# Mutating a minibinder against a tautomerase family protein

The target is a tautomerase family protein from Pseudomonadota.

Target sequence: MPFFEVFDFGATPQQRAAATRLMTKALCEAYDIKPDIISAYFLDIGPNSYGHEAIFGESAAEKRLFVKLHAFRRPDQMRRTAARSLTDALAKAYGAPSKSIAVYFFDRDPDQVSHDGILASD

Starting binder sequence: SEEELLRIAEEMIEDFLRRMRRRGERYSVEDLYIMFLEEFHDYRWQNRDRLGSLAFGSSSSGSFSRRLRELFKRVLGR

Predicted starting complex, target first:
């Protein structure tokens, strides 16, 4: 069930393909899971959809790649490993500096996830 | 049947715990169970045609969930 939401800026299909491969590998190794349960969603951020340092639009520097990882809770050490390895994967895929990459962890409880209308806790 | 699913779960718990032990880090029982539950839920879902109906889990999920957790603790304590 884990999935990524990636907010990027005019990414090419090649960059997104690389991000998919590298993030999936990184998460599988950090969380000890198989790739067949992982999805990645990419959301393109246009010039009229970004602000940073109280500056909006094309004038906003330091475009931050923002990634949400939704997964069941992991021990701290696995999450520390994932934070580093996912950051490295995204830096490589996008050719972006690590300092421009943020990964937020959204730990889901089993009673807050469903597939085909069935909760993971059921 | 629920009993056959629990037998499959036992094999998966054993394999899961072997993998976690090879990582060389200690985890709380609850963290281990949550990680296993994700793997087992995904397995059940990906294999639902072969495993039969989801009906065995839906209306009686509290009983099965309790039995699964008890099984997990038993295998962990071996």
């Amino acid at each position: 069930m884990p999935f990524f939401e990636v907010f990027d800026f005019g990414a090419t299909p090649q960059q997104r393909a690389a991000a998919t491969r590298l993030m999936t590998k990184a998460l599988c190794e950090a969380y000890d899971i198989k790739p067949d349960i992982i999805s990645a969603y990419f959301l393109d951020i246009g010039p009229n959809s970004y602000g940073h340092e109280a500056i909006f639009g094309e004038s906003a520097a330091e475009k931050r790649l923002f990634v949400k990882l939704h997964a069941f809770r992991r021990p701290d050490q696995m999450r520390r490993t994932a934070a580093r390895s996912l950051t490295d994967a995204l830096a490589k895929a996008y050719g972006a500096p690590s300092k421009s990459i943020a990964v937020y962890f959204f730990d889901r409880d089993p009673d807050q996830v469903s597939h085909d209308g069935i909760l993971a806790s059921d | 049947s629920e009993e056959e699913l629990l037998r499959i779960a036992e094999e998966m718990i054993e394999d899961f715990l072997r993998r976690m032990r090879r990582r060389g880090e200690r985890y709380s029982v609850e963290d281990l169970y949550i990680m296993f539950l994700e793997e087992f839920h995904d397995y059940r879902w990906q294999n639902r045609d072969r495993l039969g109906s989801l009906a065995f889990g839906s209306s009686s999920s509290g009983s099965f969930s309790r039995r699964l957790r008890e099984l997990f603790k038993r295998v962990l304590g071996r």

Every structure and binding outcome here is computed; none has been measured.

## 1. Y27Q

With Y27Q in place, the binder is predicted to engage the target worse than the starting design does. This loop position trades an aromatic ring for an amide, but neither version docks convincingly, so contacts cannot explain the difference. The start remains the running best.

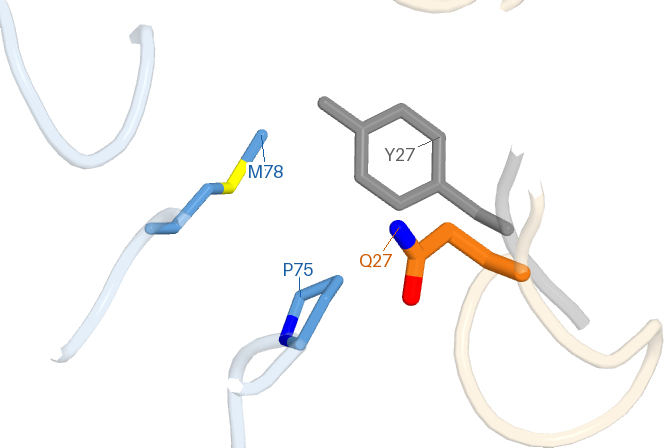
Y27Q near target P75 and M78, with the old side chain gray, the new one orange and target residues blue. Dashes in these pictures mark polar contacts in a single prediction; only those that persist from model to model count as bonds in the text.

## 2. D42S

As a result of D42S, predicted affinity increases. The binder now has a credible pose, with S42 in helix 2 resting against target M1 and I37. A small, neutral serine probably suits these greasy neighbors better than aspartate, whose charge is costly to bury. This mutant becomes the running best.

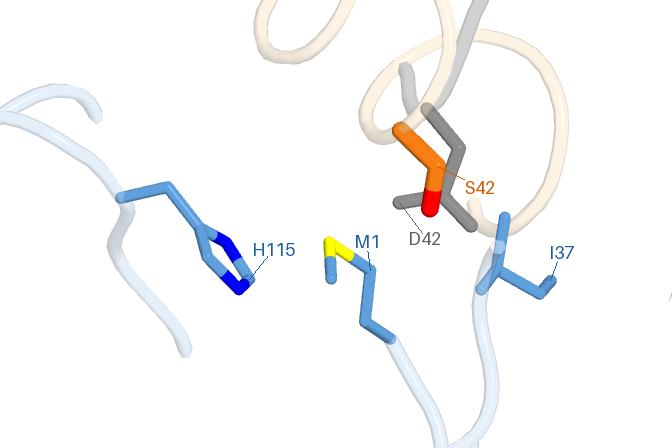
D42S with target M1, I37 and H115.

## 3. R19G and E38K

Together, R19G and E38K are predicted to be strongly unfavorable, and the model can no longer place the binder reliably. In helix 1, R19 had a salt bridge and a backbone hydrogen bond to target D32. In helix 2, E38 lay against target P2, A71 and F72, hydrogen-bonded to the F72 backbone and paired with R74. Glycine removes one side chain and lysine reverses the other's charge, so either could be responsible. Both are discarded.

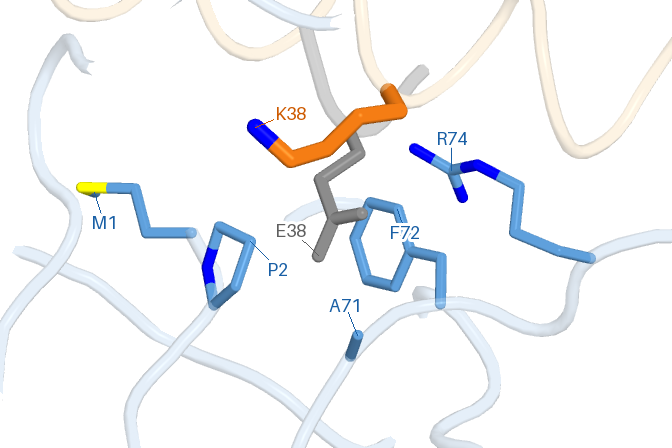
E38K with target M1, P2, A71, F72 and R74.

## 4. Q46L

The binding outlook for Q46L is likely positive. Glutamine at this helix 2 position hydrogen-bonded to the backbone of target D36, whereas leucine nestles against M1, D36 and I37. The nonpolar contact seems to outweigh both that bond and another lost between binder S65 and the target's S121 backbone. Q46L is carried forward.

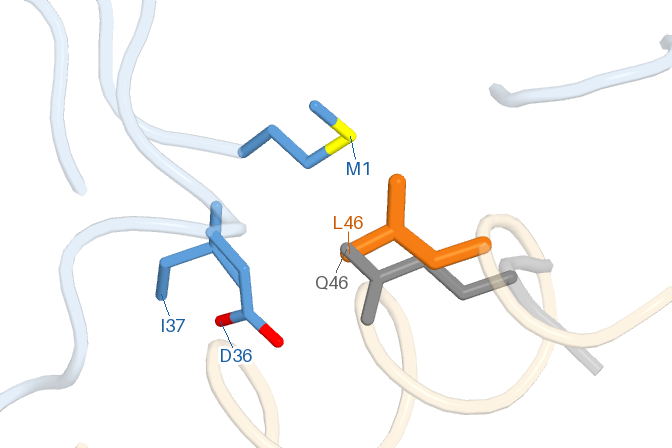
Q46L with target M1, D36 and I37.

## 5. E11D

With E11D in place, the modelled binder engages the target about as well as the running best. Neither acid at this helix 1 position makes lasting contact with the target. Elsewhere, binder R23 gains a salt bridge to target D32, while binder D31 loses one to target R73. E11 stays.

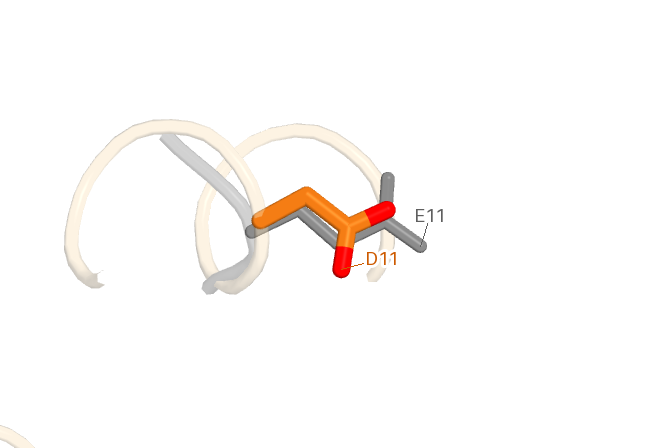
E11D, with no target residue close enough to draw.

## 6. L46F and F56L

As a result of L46F and F56L, computed affinity decreases. F46 still meets target M1 and I37 but loses D36, and in the binder's loop, L56 gives up the contact F56 made with target I118. New salt bridges (binder D15 to target K34, binder R23 to target D32) and a restored hydrogen bond from binder S65 to target S121 do not compensate. Either swap may spoil the fit, and neither is kept.

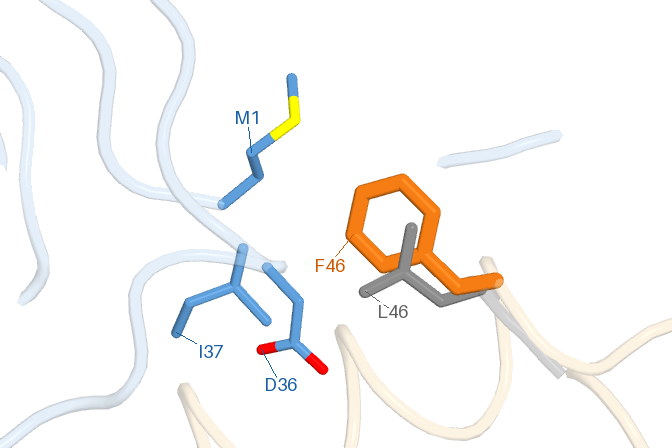
L46F with target M1, D36 and I37.

## 7. Y27L

Y27L is predicted to be unfavorable. Tyrosine spanned target P75 and M78, while leucine reaches only P75. Binder M20 also loses target M78, and binder E25 loses target Q77. With glutamine having fared worse too, the broad ring appears to matter more than greasiness alone. Y27 stays.

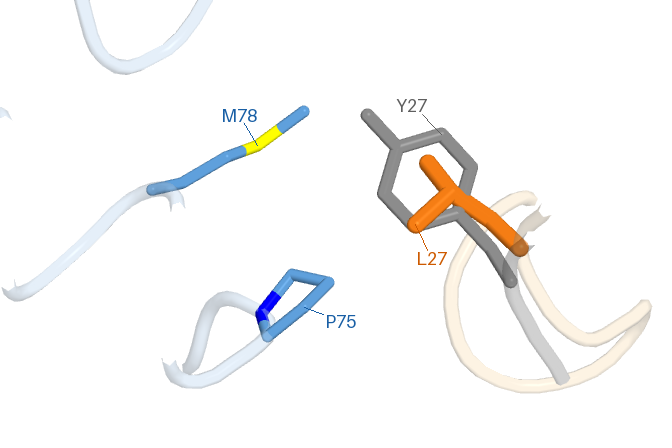
Y27L with target P75 and M78.

## 8. M20T

For M20T, the binding outlook is likely negative. Methionine extended from helix 1 to target D32 and M78, but threonine only grazes D32. Binder R19 also loses its close fit against D32, although binder I34 gains target P110. Threonine is probably too short here, and its branched shape is less suited to a helix. M20 stays.

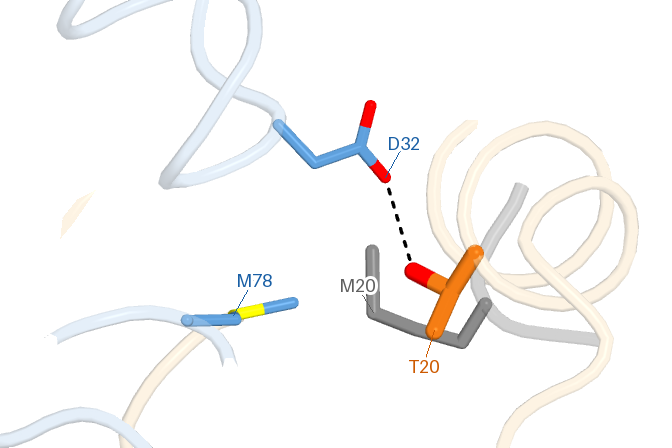
M20T with target D32 and M78.

## 9. D31Q and H41V

With D31Q and H41V in helix 2, the target is predicted to be engaged better than by the running best. Q31 keeps target P75 but gives up aspartate's salt bridge to R73. Histidine 41 touched target H115 and A120 and hydrogen-bonded to H115; valine instead sits against F72 and A120.

Binder R23, I34 and E39 also gain contacts with target D32, P110 and I33, respectively. Closer nonpolar packing may repay the lost polar bonds, but neither mutation can be credited alone. Both are carried forward.

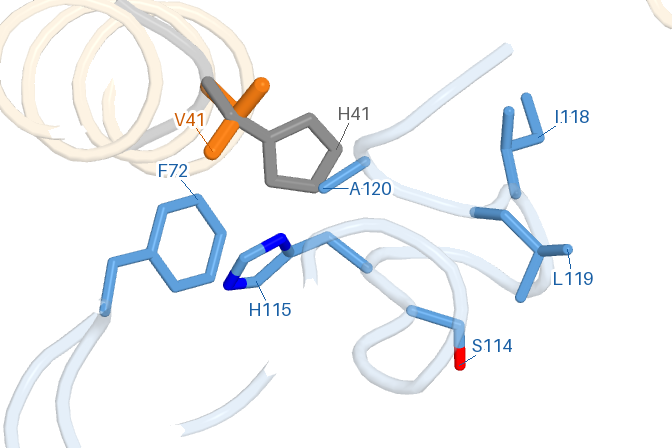
H41V with nearby target residues including F72, H115 and A120.

## 10. E38I and R44S

As a result of E38I and R44S, predicted affinity falls sharply, and no dependable pose remains. Both lie in helix 2. R44 only brushed target D122, whereas E38 bonded to target R74 and the F72 backbone, which isoleucine's side chain cannot do. That makes E38I the likelier cause, though it is not tested alone. The running best stands.

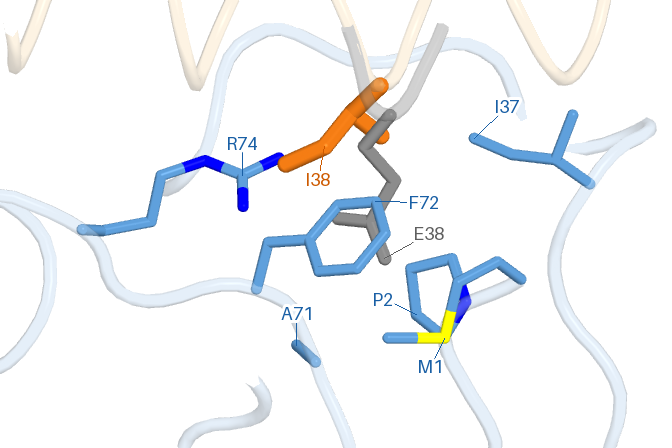
E38I with target M1, P2, I37, A71, F72 and R74.

## 11. R19K and G57P

The pair R19K and G57P is predicted to be favorable. K19 still touches target D32 and hydrogen-bonds to its backbone, but lacks arginine's salt bridge. Loop position 57 has no lasting target contact as either residue.

Binder V41 gains target H115, and binder S65 trades a hydrogen bond to the target's D122 backbone for packing against that residue. Binder M20 and Y27 lose target D32 and M78, respectively. These shifts do not clearly explain the gain, though proline may stiffen the loop. Both mutations join the running best.

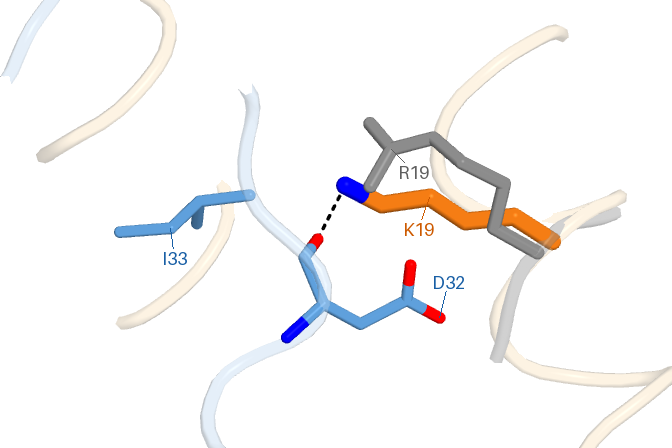
R19K with target D32 and I33.

## 12. K19H and M35H

The binding outlook for K19H with M35H is likely very negative, and the docking becomes uncertain. K19 held target D32, while M35 in helix 2 lay across target R74, P75 and M78. Histidine's shorter, stiffer, polar side chain may be a poor substitute for either flexible chain. Both are discarded.

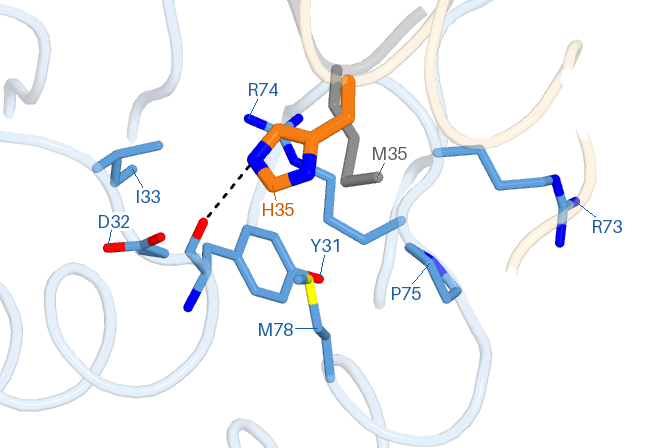
M35H with nearby target residues including R74, P75 and M78.

## 13. R23F and S65T

With R23F and S65T in place, predicted engagement is far worse than for the running best. R23 in helix 1 paired with target D32 and leaned on M78; phenylalanine merely skims D32. In helix 3, T65 keeps serine's contacts and adds a hydrogen bond to the target's D122 backbone and packing against S121. Extra contacts evidently do not guarantee a better design. Neither mutation is kept.

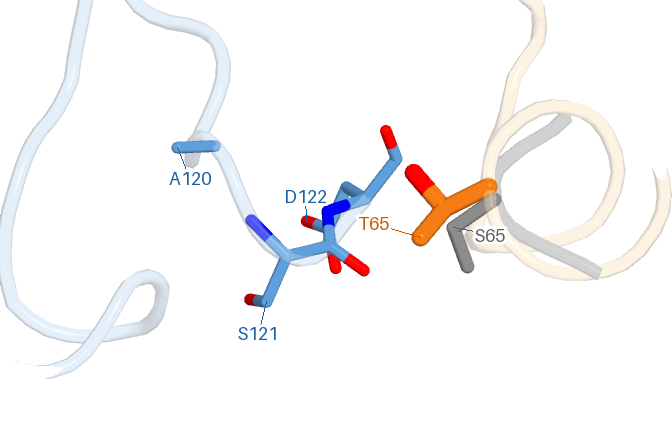
S65T with target A120, S121 and D122.

## 14. K19R and M35L

As a result of K19R and M35L, modelled affinity drops steeply. R19 keeps the hydrogen bond to the target's D32 backbone but loses the packing there and approaches the like-charged target K34. L35 retains target R74 and loses P75 and M78.

Binder L37 and E39 lose target F72 and I33, respectively, while binder D15 gains a salt bridge to target K34 and binder Y27 regains M78. Arginine served at position 19 in earlier running bests, so suspicion leans toward M35L, without proof. Both are discarded.

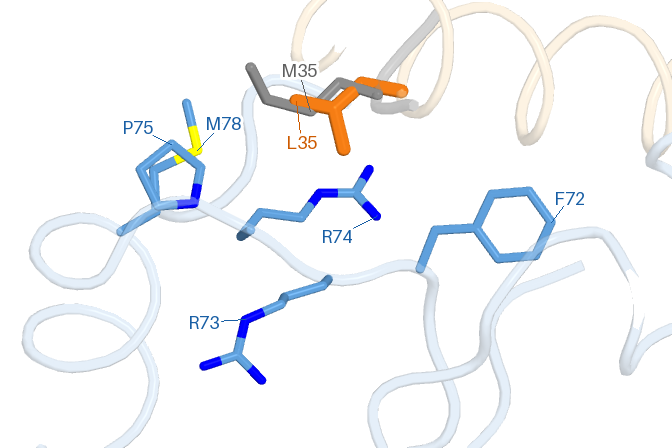
M35L with target F72, R73, R74, P75 and M78.

## 15. W45F

W45F has essentially no predicted effect on binding. Both rings at this helix 2 position contact target M1, H115 and D116, suggesting that the smaller aromatic covers the surface that matters. The running best keeps W45.

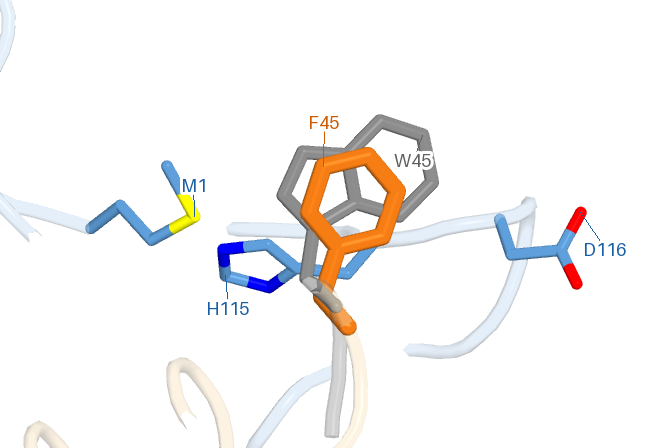
W45F with target M1, H115 and D116.

## 16. R23F

For R23F alone, the binding outlook is likely negative. Phenylalanine again forfeits the salt bridge to target D32 and the contact with M78, suggesting that this spot favors a long, positive side chain. The decline is smaller than in mutant 13, so S65T probably added to that loss. R23 stays.

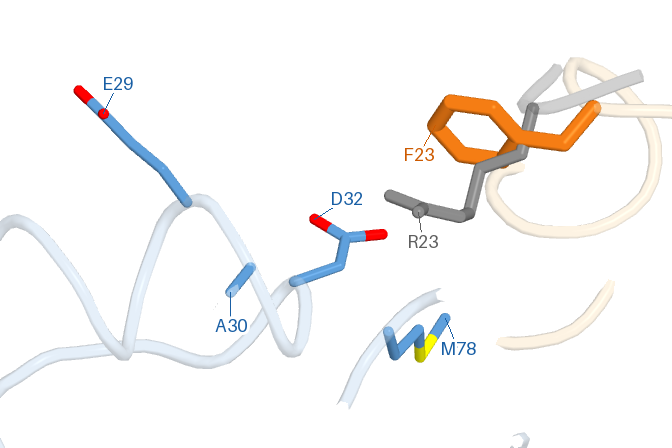
R23F with target E29, A30, D32 and M78.

## 17. E38M and S42I

With E38M and S42I in place, the binder is predicted to engage the target far worse, and it finds no reliable pose. Methionine could imitate the packing of E38 but not its salt bridge to target R74. Isoleucine may crowd the spot where S42 met target I37. The two effects cannot be separated, and neither mutation is kept.

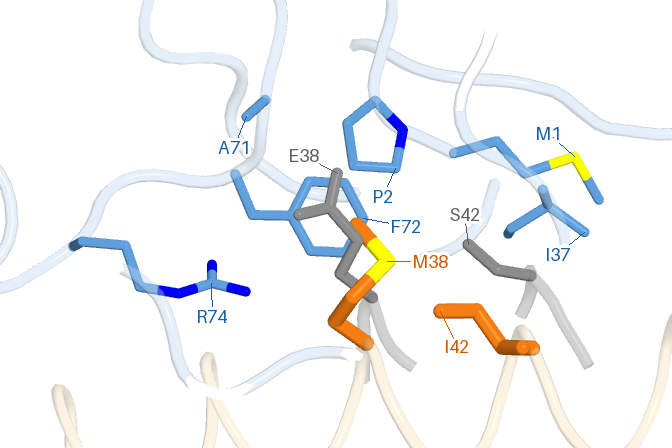
E38M and S42I with target M1, P2, I37, A71, F72 and R74.

## What the target favors

The best design is mutant 11, which carries R19K, D31Q, H41V, D42S, Q46L and G57P. It has a confidently modelled interface and is predicted to bind far better than the start.

Final binder sequence: SEEELLRIAEEMIEDFLRKMRRRGERYSVEQLYIMFLEEFVSYRWLNRDRLGSLAFPSSSSGSFSRRLRELFKRVLGR

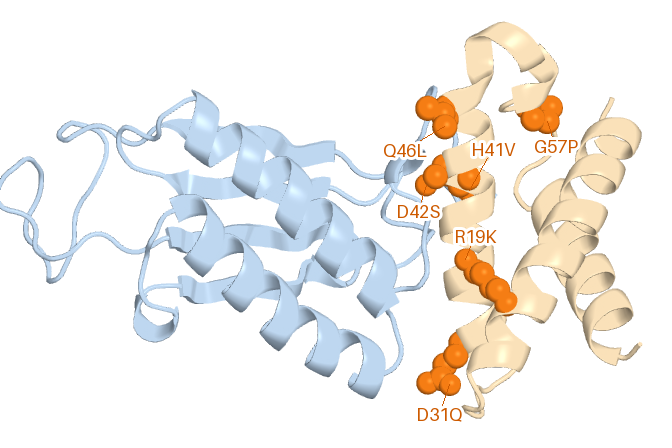
The final complex, with the target pale blue, the binder pale orange and side chains that differ from the start as orange spheres.

The predictions favor an interface carried by binder helix 2, with glutamate at 38 pairing with target R74 and the F72 backbone. Around it, binder I34, L37 and V41 offer nonpolar side chains to target F72, P110, H115 and A120, and M35 reaches target P75 and M78. Near target M1, D36 and I37, the preferred binder residues are a small, neutral serine at 42 and leucine at 46, with tryptophan or phenylalanine at 45 bridging to target H115 and D116.

At the edges, the models favor binder K19 and R23 facing target D32, a long methionine at 20 and tyrosine at 27 beside target P75. Binder F56 covers target I118, and S65 meets the target's C-terminus.

The predictions argue against aspartate at binder position 42, shortening M20, and removing the ring at 27 or the charge at 23. Replacing E38 or M35 also looks risky: every such mutant fares far worse, although each carries a second mutation.